Nanobody recognition of an HPt domain-containing protein

The target is an HPt domain-containing protein from Aliiroseovarius.

Target sequence: MTEIANLTYFEDINLDRDQLRALYVRFGPVQADRNLNQSLEDLALWLARLQQAQKSGRHADLHKGVEDLKRIAQRLGMTTLARVARDVAEQCATQDSAALSATLARLSRVGERSLIAVWDLQDMSL

Starting nanobody, numbered sequentially along the chain: QLQLVESGGGLVQAGGSMRLSCAASGTFTSPWMGWHRQAPGKQRELVAKILETVAAYDDSVKGRFTISRDNTKNTVYLQMNSLKVEDTAVYYCAAFDSSSGRWLYWGQGTQVTVSS

In silico complex, binder last:
């Protein structure tokens, strides 16, 4: 009865759960949760900025934001998101506007799904 | 100080729609907002949450409820469609405090009653 939801959850994303677990071992549950919550807030903020830049057509600011988003994704073990962010950064350098537009749409979708997937793993009401 | 005020509750027939609003006071906003509900005899449960523009939902309401926000009005909404009798509850708006890891700020709640 959750089959469609499970399929959507696993579509086009991968999480390095060992990396997430290592945060809890290294920092303990209280500090790890705080660090994770802050990183999720940062990720959500960049996704909102990405969506706004995409709507406004101001793609020049995206390169800096995509590098920050890539760093967050790498820290959280969001391997699919990190890979898509790298592709966007490379396409910003080549100025291929058609490829960039398509990859930005994927970045936004993968980012949202990755954030929700980590939310589901935290075992908290959020 | 942050205060949250819900509005929009009331009586509605099953299958109907209703929109709840949550106005936050002052200039203070939280990126993490949510709607919880408490049915008679049950524990309070998270229904929907939003972090900036990213929303997530309890399985029982997916496809029927939509959480959204309008930062120009400092307001969060819950659009409830295809309402069922089991959606009857007091609905609470809440703001999550990431420092404490808790839903720290709560409204007083608004009653939603779905009749068959």
């Amino acid at each position: 009865m959750t089959e469609i939801a499970n399929l959507t959850y696993f579509e086009d994303i991968n999480l390095d759960r060992d990396q997430l677990r290592a945060l809890y071992v290294r920092f303990g549950p209280v500090q790890a949760d705080r660090n994770l919550n802050q990183s999720l807030e940062d990720l959500a903020l960049w996704l909102a900025r990405l969506q706004q830049a995409q709507k406004s057509g101001r793609h020049a600011d995206l390169h800096k934001g995509v590098e920050d988003l890539k760093r967050i994704a790498q820290r959280l073990g969001m391997t699919t998101l990190a890979r898509v962010a790298r592709d966007v950064a490379e396409q910003c350098a080549t100025q291929d506007s058609a490829a960039l537009s398509a990859t930005l749409a994927r970045l936004s979708r993968v980012g949202e799904r990755s954030l929700i997937a980590v939310w589901d793993l935290q075992d908290m009401s959020l | 100080q942050l205060q949250l005020v819900e509005s929009g509750g009331g009586l509605v027939q099953a299958g109907g729609s209703m929109r709840l609003s949550c106005a936050a006071s002052g200039t203070f906003t939280s990126p993490w907002m949510g709607w919880h509900r408490q049915a008679p005899g049950k524990q309070r449960e998270l229904v929907a949450k939003i972090l900036e523009t990213v929303a997530a939902y309890d399985d029982s309401v997916k496809g029927r409820f939509t959480i959204s926000r309008d930062n120009t009005k400092n307001t969060v909404y819950l659009q409830m469609n295809s309402l069922k009798v089991e959606d009857t509850a007091v609905y609470y708006c809440a703001a999550f405090d990431s420092s404490s890891g808790r839903w720290l700020y709560w409204g007083q709640g608004t009653q939603v009653t779905v009749s068959s």

All structures and binding effects described here come from computation rather than experiment.

Round 1 makes the mutation A56M in the nanobody's CDR2, which is predicted to weaken binding. The alanine rests against target W119, and the longer methionine keeps that contact while also reaching target D120. Elsewhere, however, binder W32 loses its hydrogen bond to target E41, a loss that may outweigh the added contact. The starting design remains the baseline.

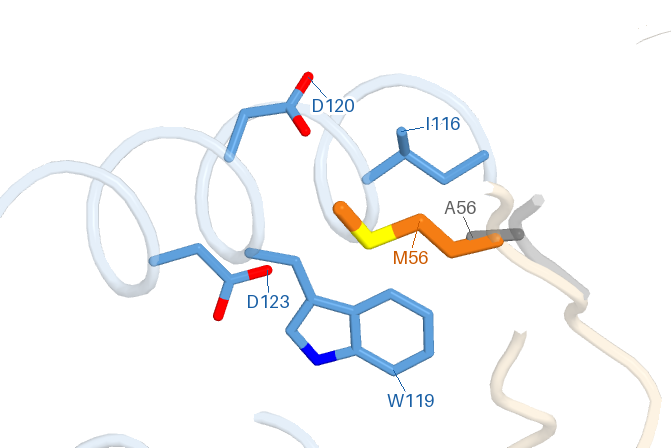
A56M beside target I116, W119, D120 and D123, with the old side chain in gray, the new one in orange and target residues in blue. The close-ups each come from a single predicted structure, whose polar contacts are dashed; the description keeps to bonds found in a majority of the models.

Round 2 tests W32M in CDR1, and the variant ranks worse. The tryptophan lies against target N37, L40 and E41 and donates a hydrogen bond to E41. Methionine, which has neither a broad ring nor a side-chain donor, touches only target W119. The nanobody shifts on the target, and binder T53 loses its hydrogen bond to target Q51, suggesting that the tryptophan helps position more than its own loop. W32 stays.

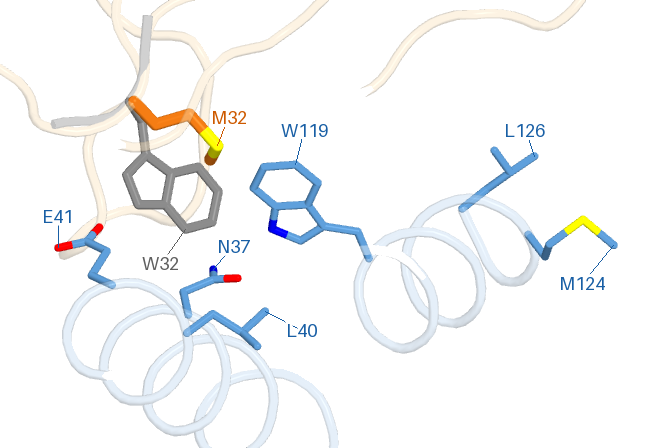
W32M with target N37, L40, E41 and W119.

In round 3, the CDR2 mutation L51Y is predicted to be very harmful. The leucine fits among target L40, E41, A44 and W119, a largely nonpolar patch well matched to an aliphatic side chain. With tyrosine, the nanobody cannot be placed reliably on the target, so there are no new contacts to inspect. The larger, hydroxyl-bearing ring plausibly does not fit, and the leucine is kept.

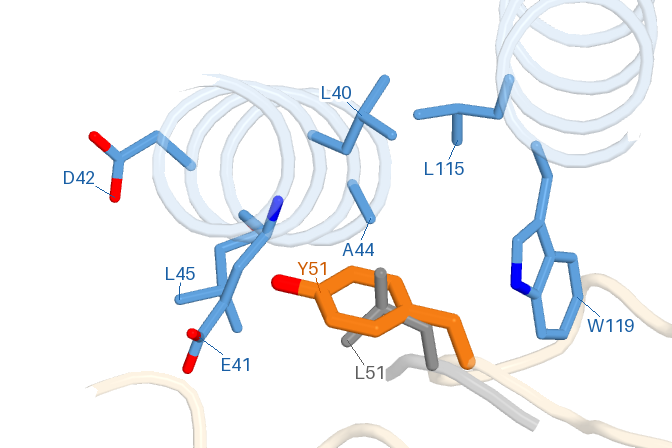
L51Y with target L40, E41, A44, L115 and W119.

Round 4 introduces F28S in CDR1, which outperforms the baseline in silico. Neither phenylalanine nor serine makes a persistent contact with the target here, and the contact between binder A56 and target W119 disappears. The contacts therefore do not explain the gain, although an indirect effect on the shape of CDR1 is possible. F28S becomes part of the baseline.

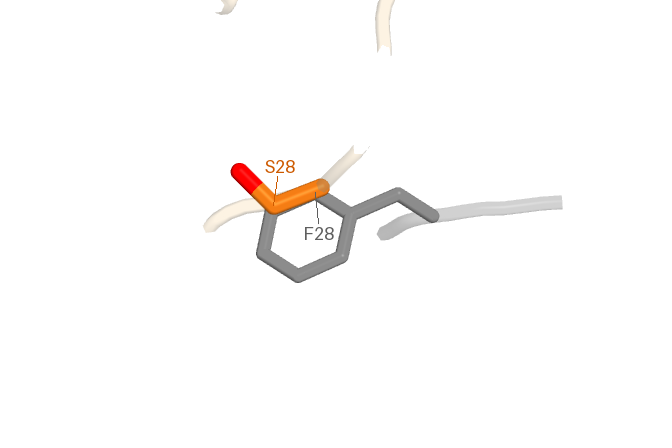
F28S, with no target residue near enough to be drawn.

Round 5 brings I50F to CDR2, and predicted binding weakens. Isoleucine only grazes target W119, and phenylalanine does the same, so the aromatic ring gains no evident packing. The contacts leave the decline unexplained; the extra bulk might disturb the nanobody's own structure. The mutation is dropped.

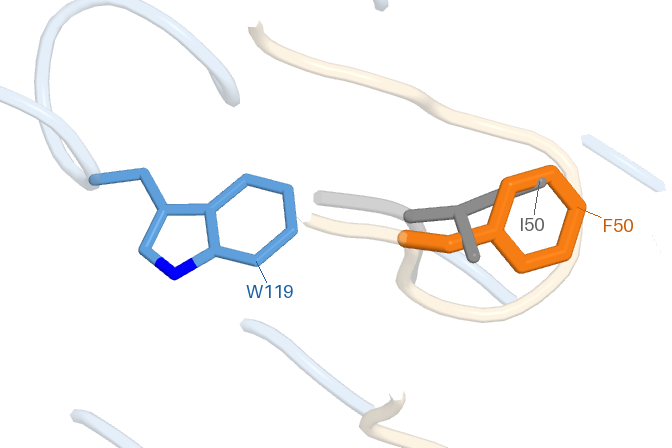
I50F beside target W119.

Round 6 combines S98A+G101N in CDR3, and the pair is predicted to strengthen binding. At binder position 98, alanine gives up the serine's hydrogen bond to target E41 but still lies against target N37 and bonds to it through the backbone. At position 101, glycine merely brushes N37, whereas asparagine hydrogen-bonds to target D33 and N37 and sits against D33. An amide, able to both donate and accept, suits this polar patch, though this round alone cannot divide the credit. Both mutations join F28S in the baseline.

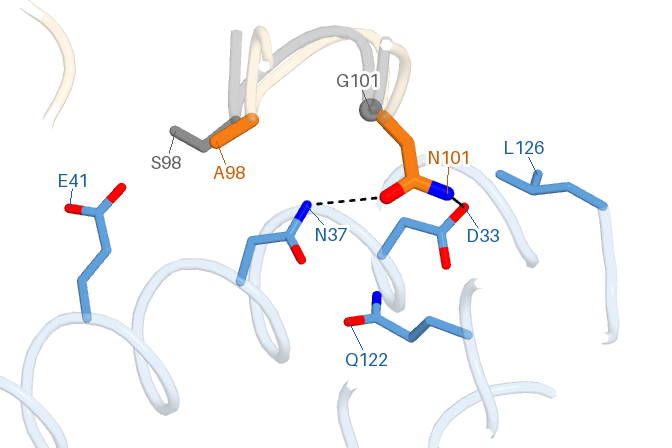
S98A+G101N with target D33, N37 and E41.

With L51G+E52S in round 7, the design ranks far worse. In the baseline, binder L51 contacts target L40, E41, A44, L115 and W119, and binder E52 touches A44. The variant yields no trustworthy model of the complex. Removing the leucine side chain would leave a hydrophobic patch uncovered and could loosen CDR2, but its effect cannot be separated from that of the serine. Neither mutation is kept.

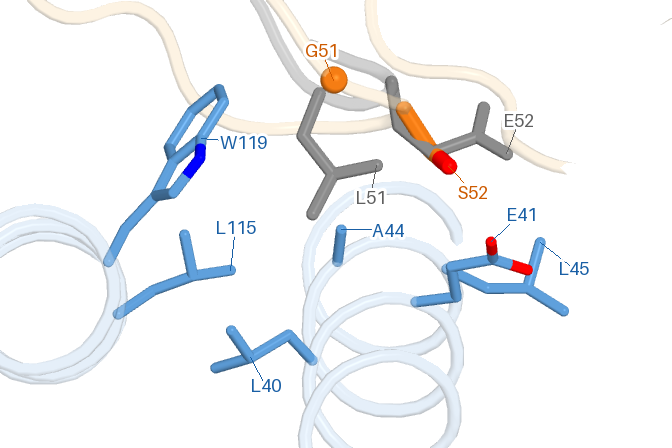
L51G+E52S laid onto the baseline pose, with target L40, E41, A44, L115 and W119.

Round 8 reverses a charge in CDR2 with K49E, which is predicted to weaken binding greatly. In the current baseline, the lysine lies along target W119 and forms salt bridges with target D120 and D123. Glutamate leaves the nanobody without a dependable binding orientation. A likely reason is that a carboxylate beside these aspartates turns attraction into repulsion. The baseline retains its lysine.

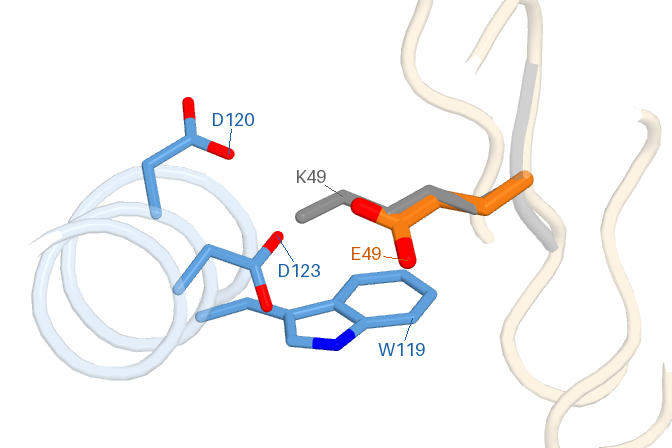
K49E superimposed on the baseline pose, with target W119, D120 and D123.

Round 9 pairs P31D+K49M, and the variant underperforms badly in silico. Binder P31, in CDR1, normally rests against target E41, while binder K49 engages target W119, D120 and D123. No credible arrangement of the complex emerges after the change. Methionine approximates the nonpolar stem of lysine but cannot form salt bridges, and aspartate would bring a negative charge close to E41. Either or both could be responsible, and both are discarded.

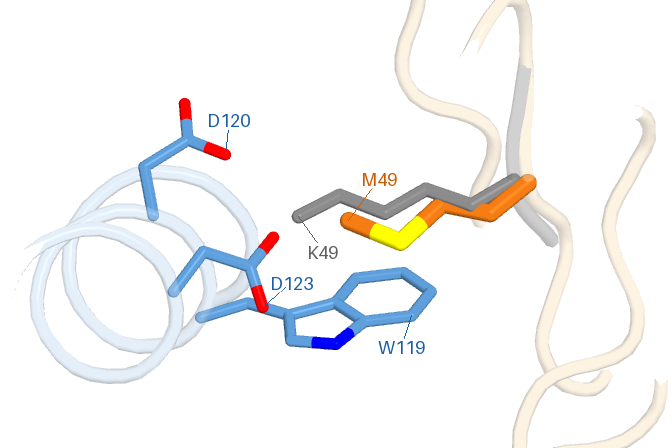
K49M laid onto the baseline pose, with target W119, D120 and D123.

In round 10, W32Q+N101L is predicted to be strongly harmful. Glutamine at binder position 32 keeps only the contact with target W119, losing the tryptophan's hold on N37, L40 and E41. Leucine at binder position 101 still touches target D33 but cannot make the asparagine's hydrogen bonds. The nanobody changes position, binder K49 loses its salt bridge to target D120, and binder A98 comes away from target N37. Both mutations remove interactions, so neither can be blamed alone. The baseline stands.

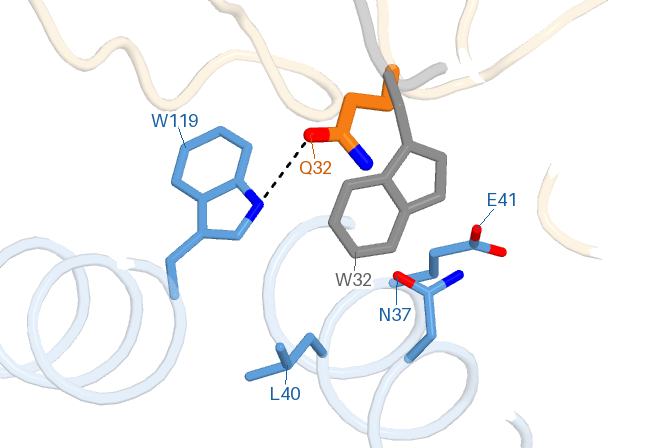
W32Q with target N37, L40, E41 and W119.

Round 11 tries W32Y, which ranks far worse than the baseline. Tyrosine touches and hydrogen-bonds to target W119, but it does not reproduce the tryptophan's packing against N37, L40 and E41 or its bond to E41. Binder A56 regains contact with W119, while binder A98 loses both its packing and its backbone bond to N37. An aromatic ring is apparently not enough: as methionine and glutamine also suggest, this site seems to favor the breadth of an indole and the placement of its NH. Tryptophan is retained.

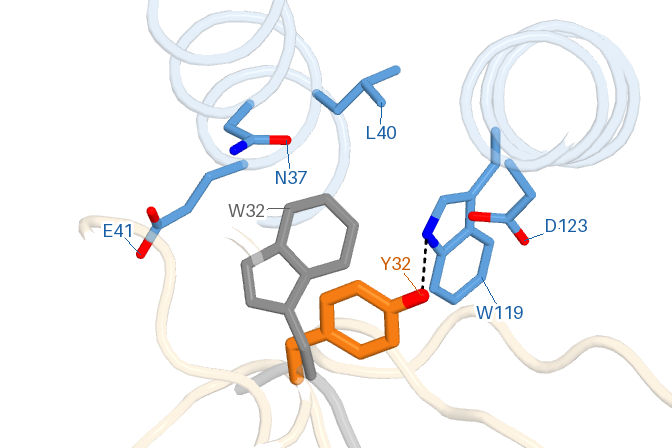
W32Y with target N37, L40, E41, W119 and D123.

Round 12 restores the original glycine with N101G, and predicted binding weakens sharply. The hydrogen bonds to target D33 and N37 vanish, leaving a glancing contact with N37. Farther away, binder K49 loses its salt bridge to target D120 and binder L51 parts from target L115, although binder A56 again meets target W119. Because A98 is still present, this comparison isolates the asparagine and suggests that it drives the gain in round 6. N101 stays in the baseline.

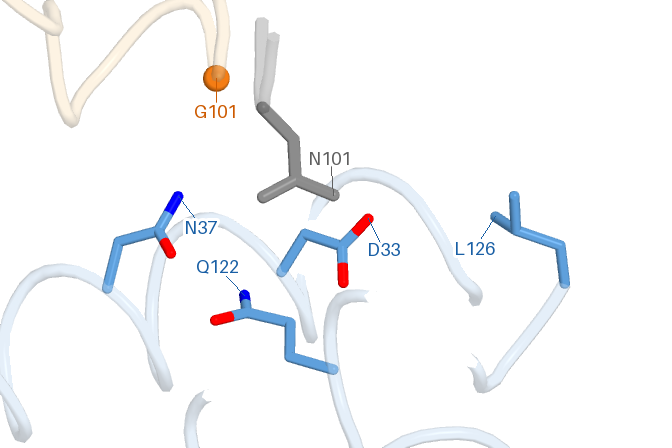
N101G with target D33, N37, Q122 and L126.

A98Y, in round 13, underperforms by a wide margin in silico. Tyrosine packs against target E41 and hydrogen-bonds to it, but the alanine's packing and backbone bond to target N37 are gone. Serine and alanine both preserve that backbone bond, so a small side chain probably lets CDR3 approach the target helix closely. A bond to E41 does not appear to compensate for losing that approach. Alanine is kept.

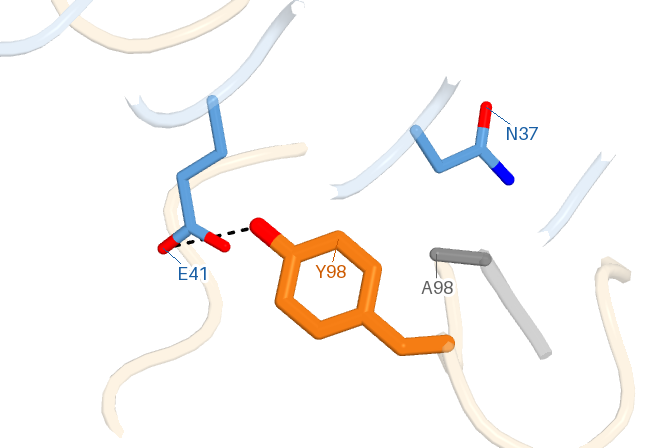
A98Y with target N37 and E41.

Round 14 applies E52D+A55Y to CDR2, a combination predicted to do substantial harm. Beforehand, binder E52 rests on target A44 and binder A55 only skims target I116; afterward, the placement of the nanobody is too uncertain to assign contacts. The shorter aspartate may fall short of A44, or the bulky tyrosine may crowd its surroundings, but the pair does not distinguish these possibilities. The baseline is unchanged.

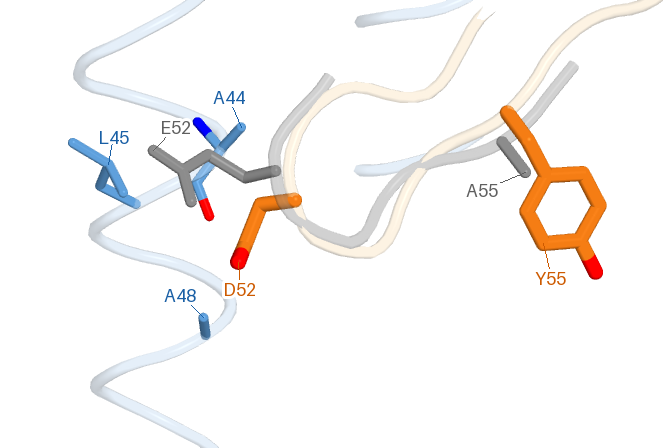
E52D+A55Y with target A44, L45 and A48.

In round 15, K49R is predicted to be harmless, ranking about level with the baseline. Arginine preserves the packing against target W119 and the salt bridge to D120, though not the bridge to D123. This fits a need for a long, positively charged side chain, with some latitude in how it pairs with the aspartates. With no gain from the exchange, lysine remains.

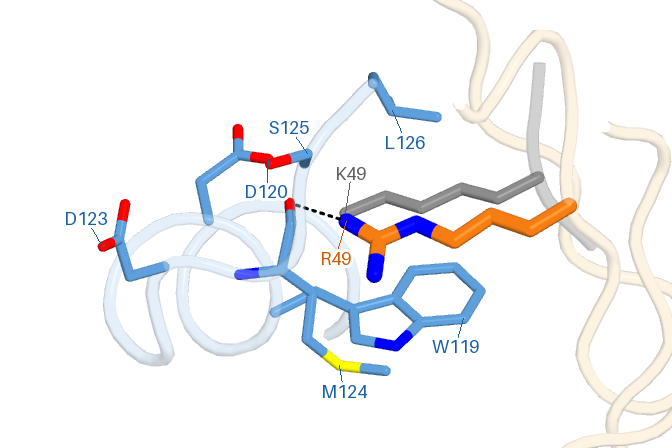
K49R with target W119, D120 and D123.

Round 16 tests K49S+I50V, and the design ranks much worse. No reliable bound structure is obtained. Serine is too short to replace the lysine's packing against target W119 and has no charge to offer D120 or D123, whereas the replaced isoleucine has only a marginal contact with W119. That makes K49S the likelier cause, but round 5 shows that binder position 50 can matter too. Neither mutation is carried forward.

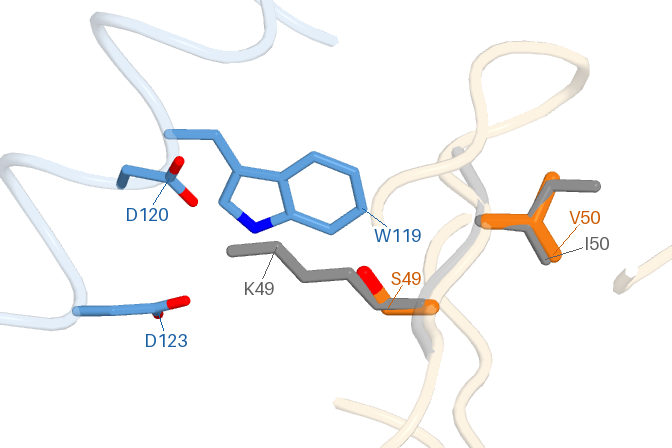
K49S+I50V overlaid on the baseline pose, with target W119, D120 and D123.

Round 17 introduces E52Y, which is predicted to be helpful. Glutamate touches only target A44, while tyrosine extends across target E41, A44 and L45. Its ring suits the nonpolar surface of the alanine and leucine, and removing a negative charge near E41 may also help. Unlike neighboring binder position 51, this site appears to have room for a tyrosine. E52Y enters the baseline.

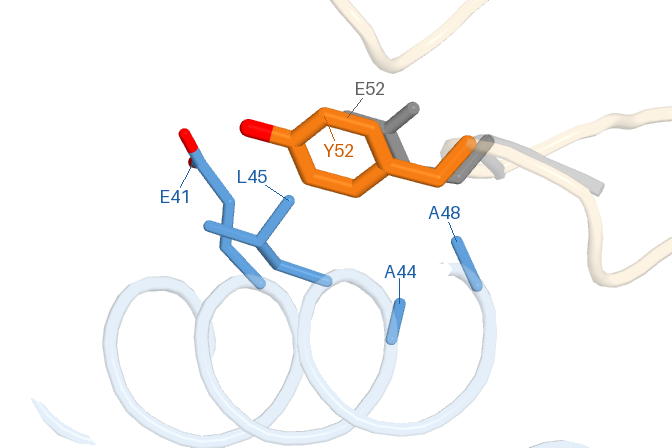
E52Y with target E41, A44, L45 and A48.

In round 18, K49I is predicted to weaken binding severely. Where lysine engages target W119, D120 and D123, isoleucine gives no dependable model of the complex. It adds no repelling charge and comes without a second mutation, so the result suggests that a hydrophobic side chain cannot stand in for the positive charge, although its branched shape may also contribute. The mutation is rejected.

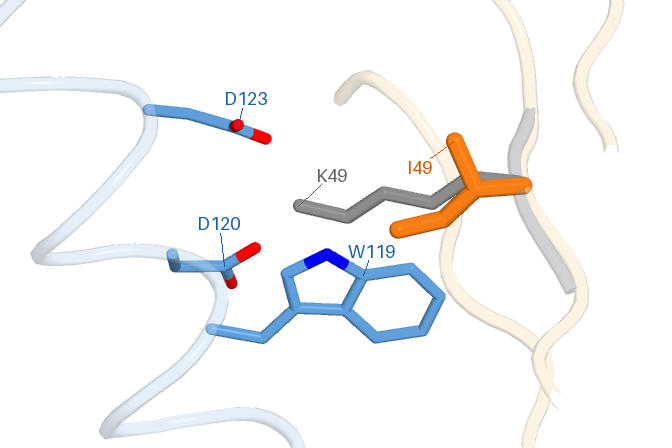
K49I laid onto the baseline pose, with target W119, D120 and D123.

The best design overall carries F28S+E52Y+S98A+G101N. It ranks far better than the starting nanobody, and its interface is modelled with confidence.

Final sequence: QLQLVESGGGLVQAGGSMRLSCAASGTSTSPWMGWHRQAPGKQRELVAKILYTVAAYDDSVKGRFTISRDNTKNTVYLQMNSLKVEDTAVYYCAAFDASSNRWLYWGQGTQVTVSS

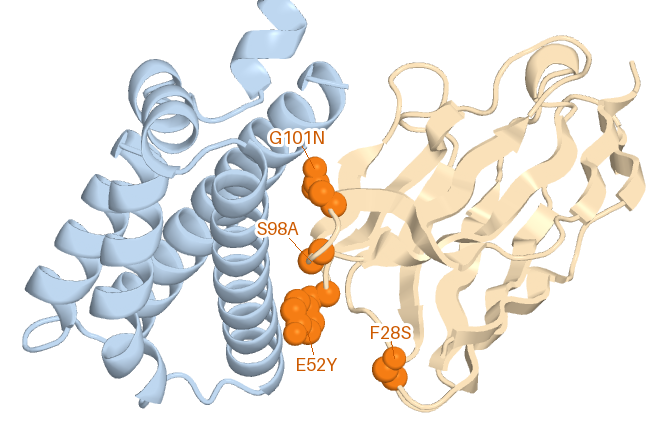
The whole final complex, with the target in pale blue, the binder in pale orange and the side chains that differ from the start as orange spheres.

On this helical target, the predictions favor a binder that covers the nonpolar surface around target L40, A44 and W119 and satisfies the polar groups on either side. At the center, they favor tryptophan at binder position 32, for packing and a hydrogen bond to target E41, and leucine at position 51. Tyrosine at binder position 52 extends the coverage to target L45. Binder position 49 calls for lysine or arginine facing the acidic patch around target D120. In CDR3, asparagine at 101 pairs with target D33 and N37, and a small residue at 98 keeps the backbone bonded to N37. Binder T53, V54 and S99 add modelled contacts with target Q51, I116 and R34 respectively, but their preferences are untested.

The predictions argue against neutral or acidic residues at binder position 49, replacing the indole at 32, removing the amide at 101, and adding bulk at 50, 51, 56 or 98. They favor new contacts that leave the central packing, the charge pairing and the backbone bond to target N37 in place.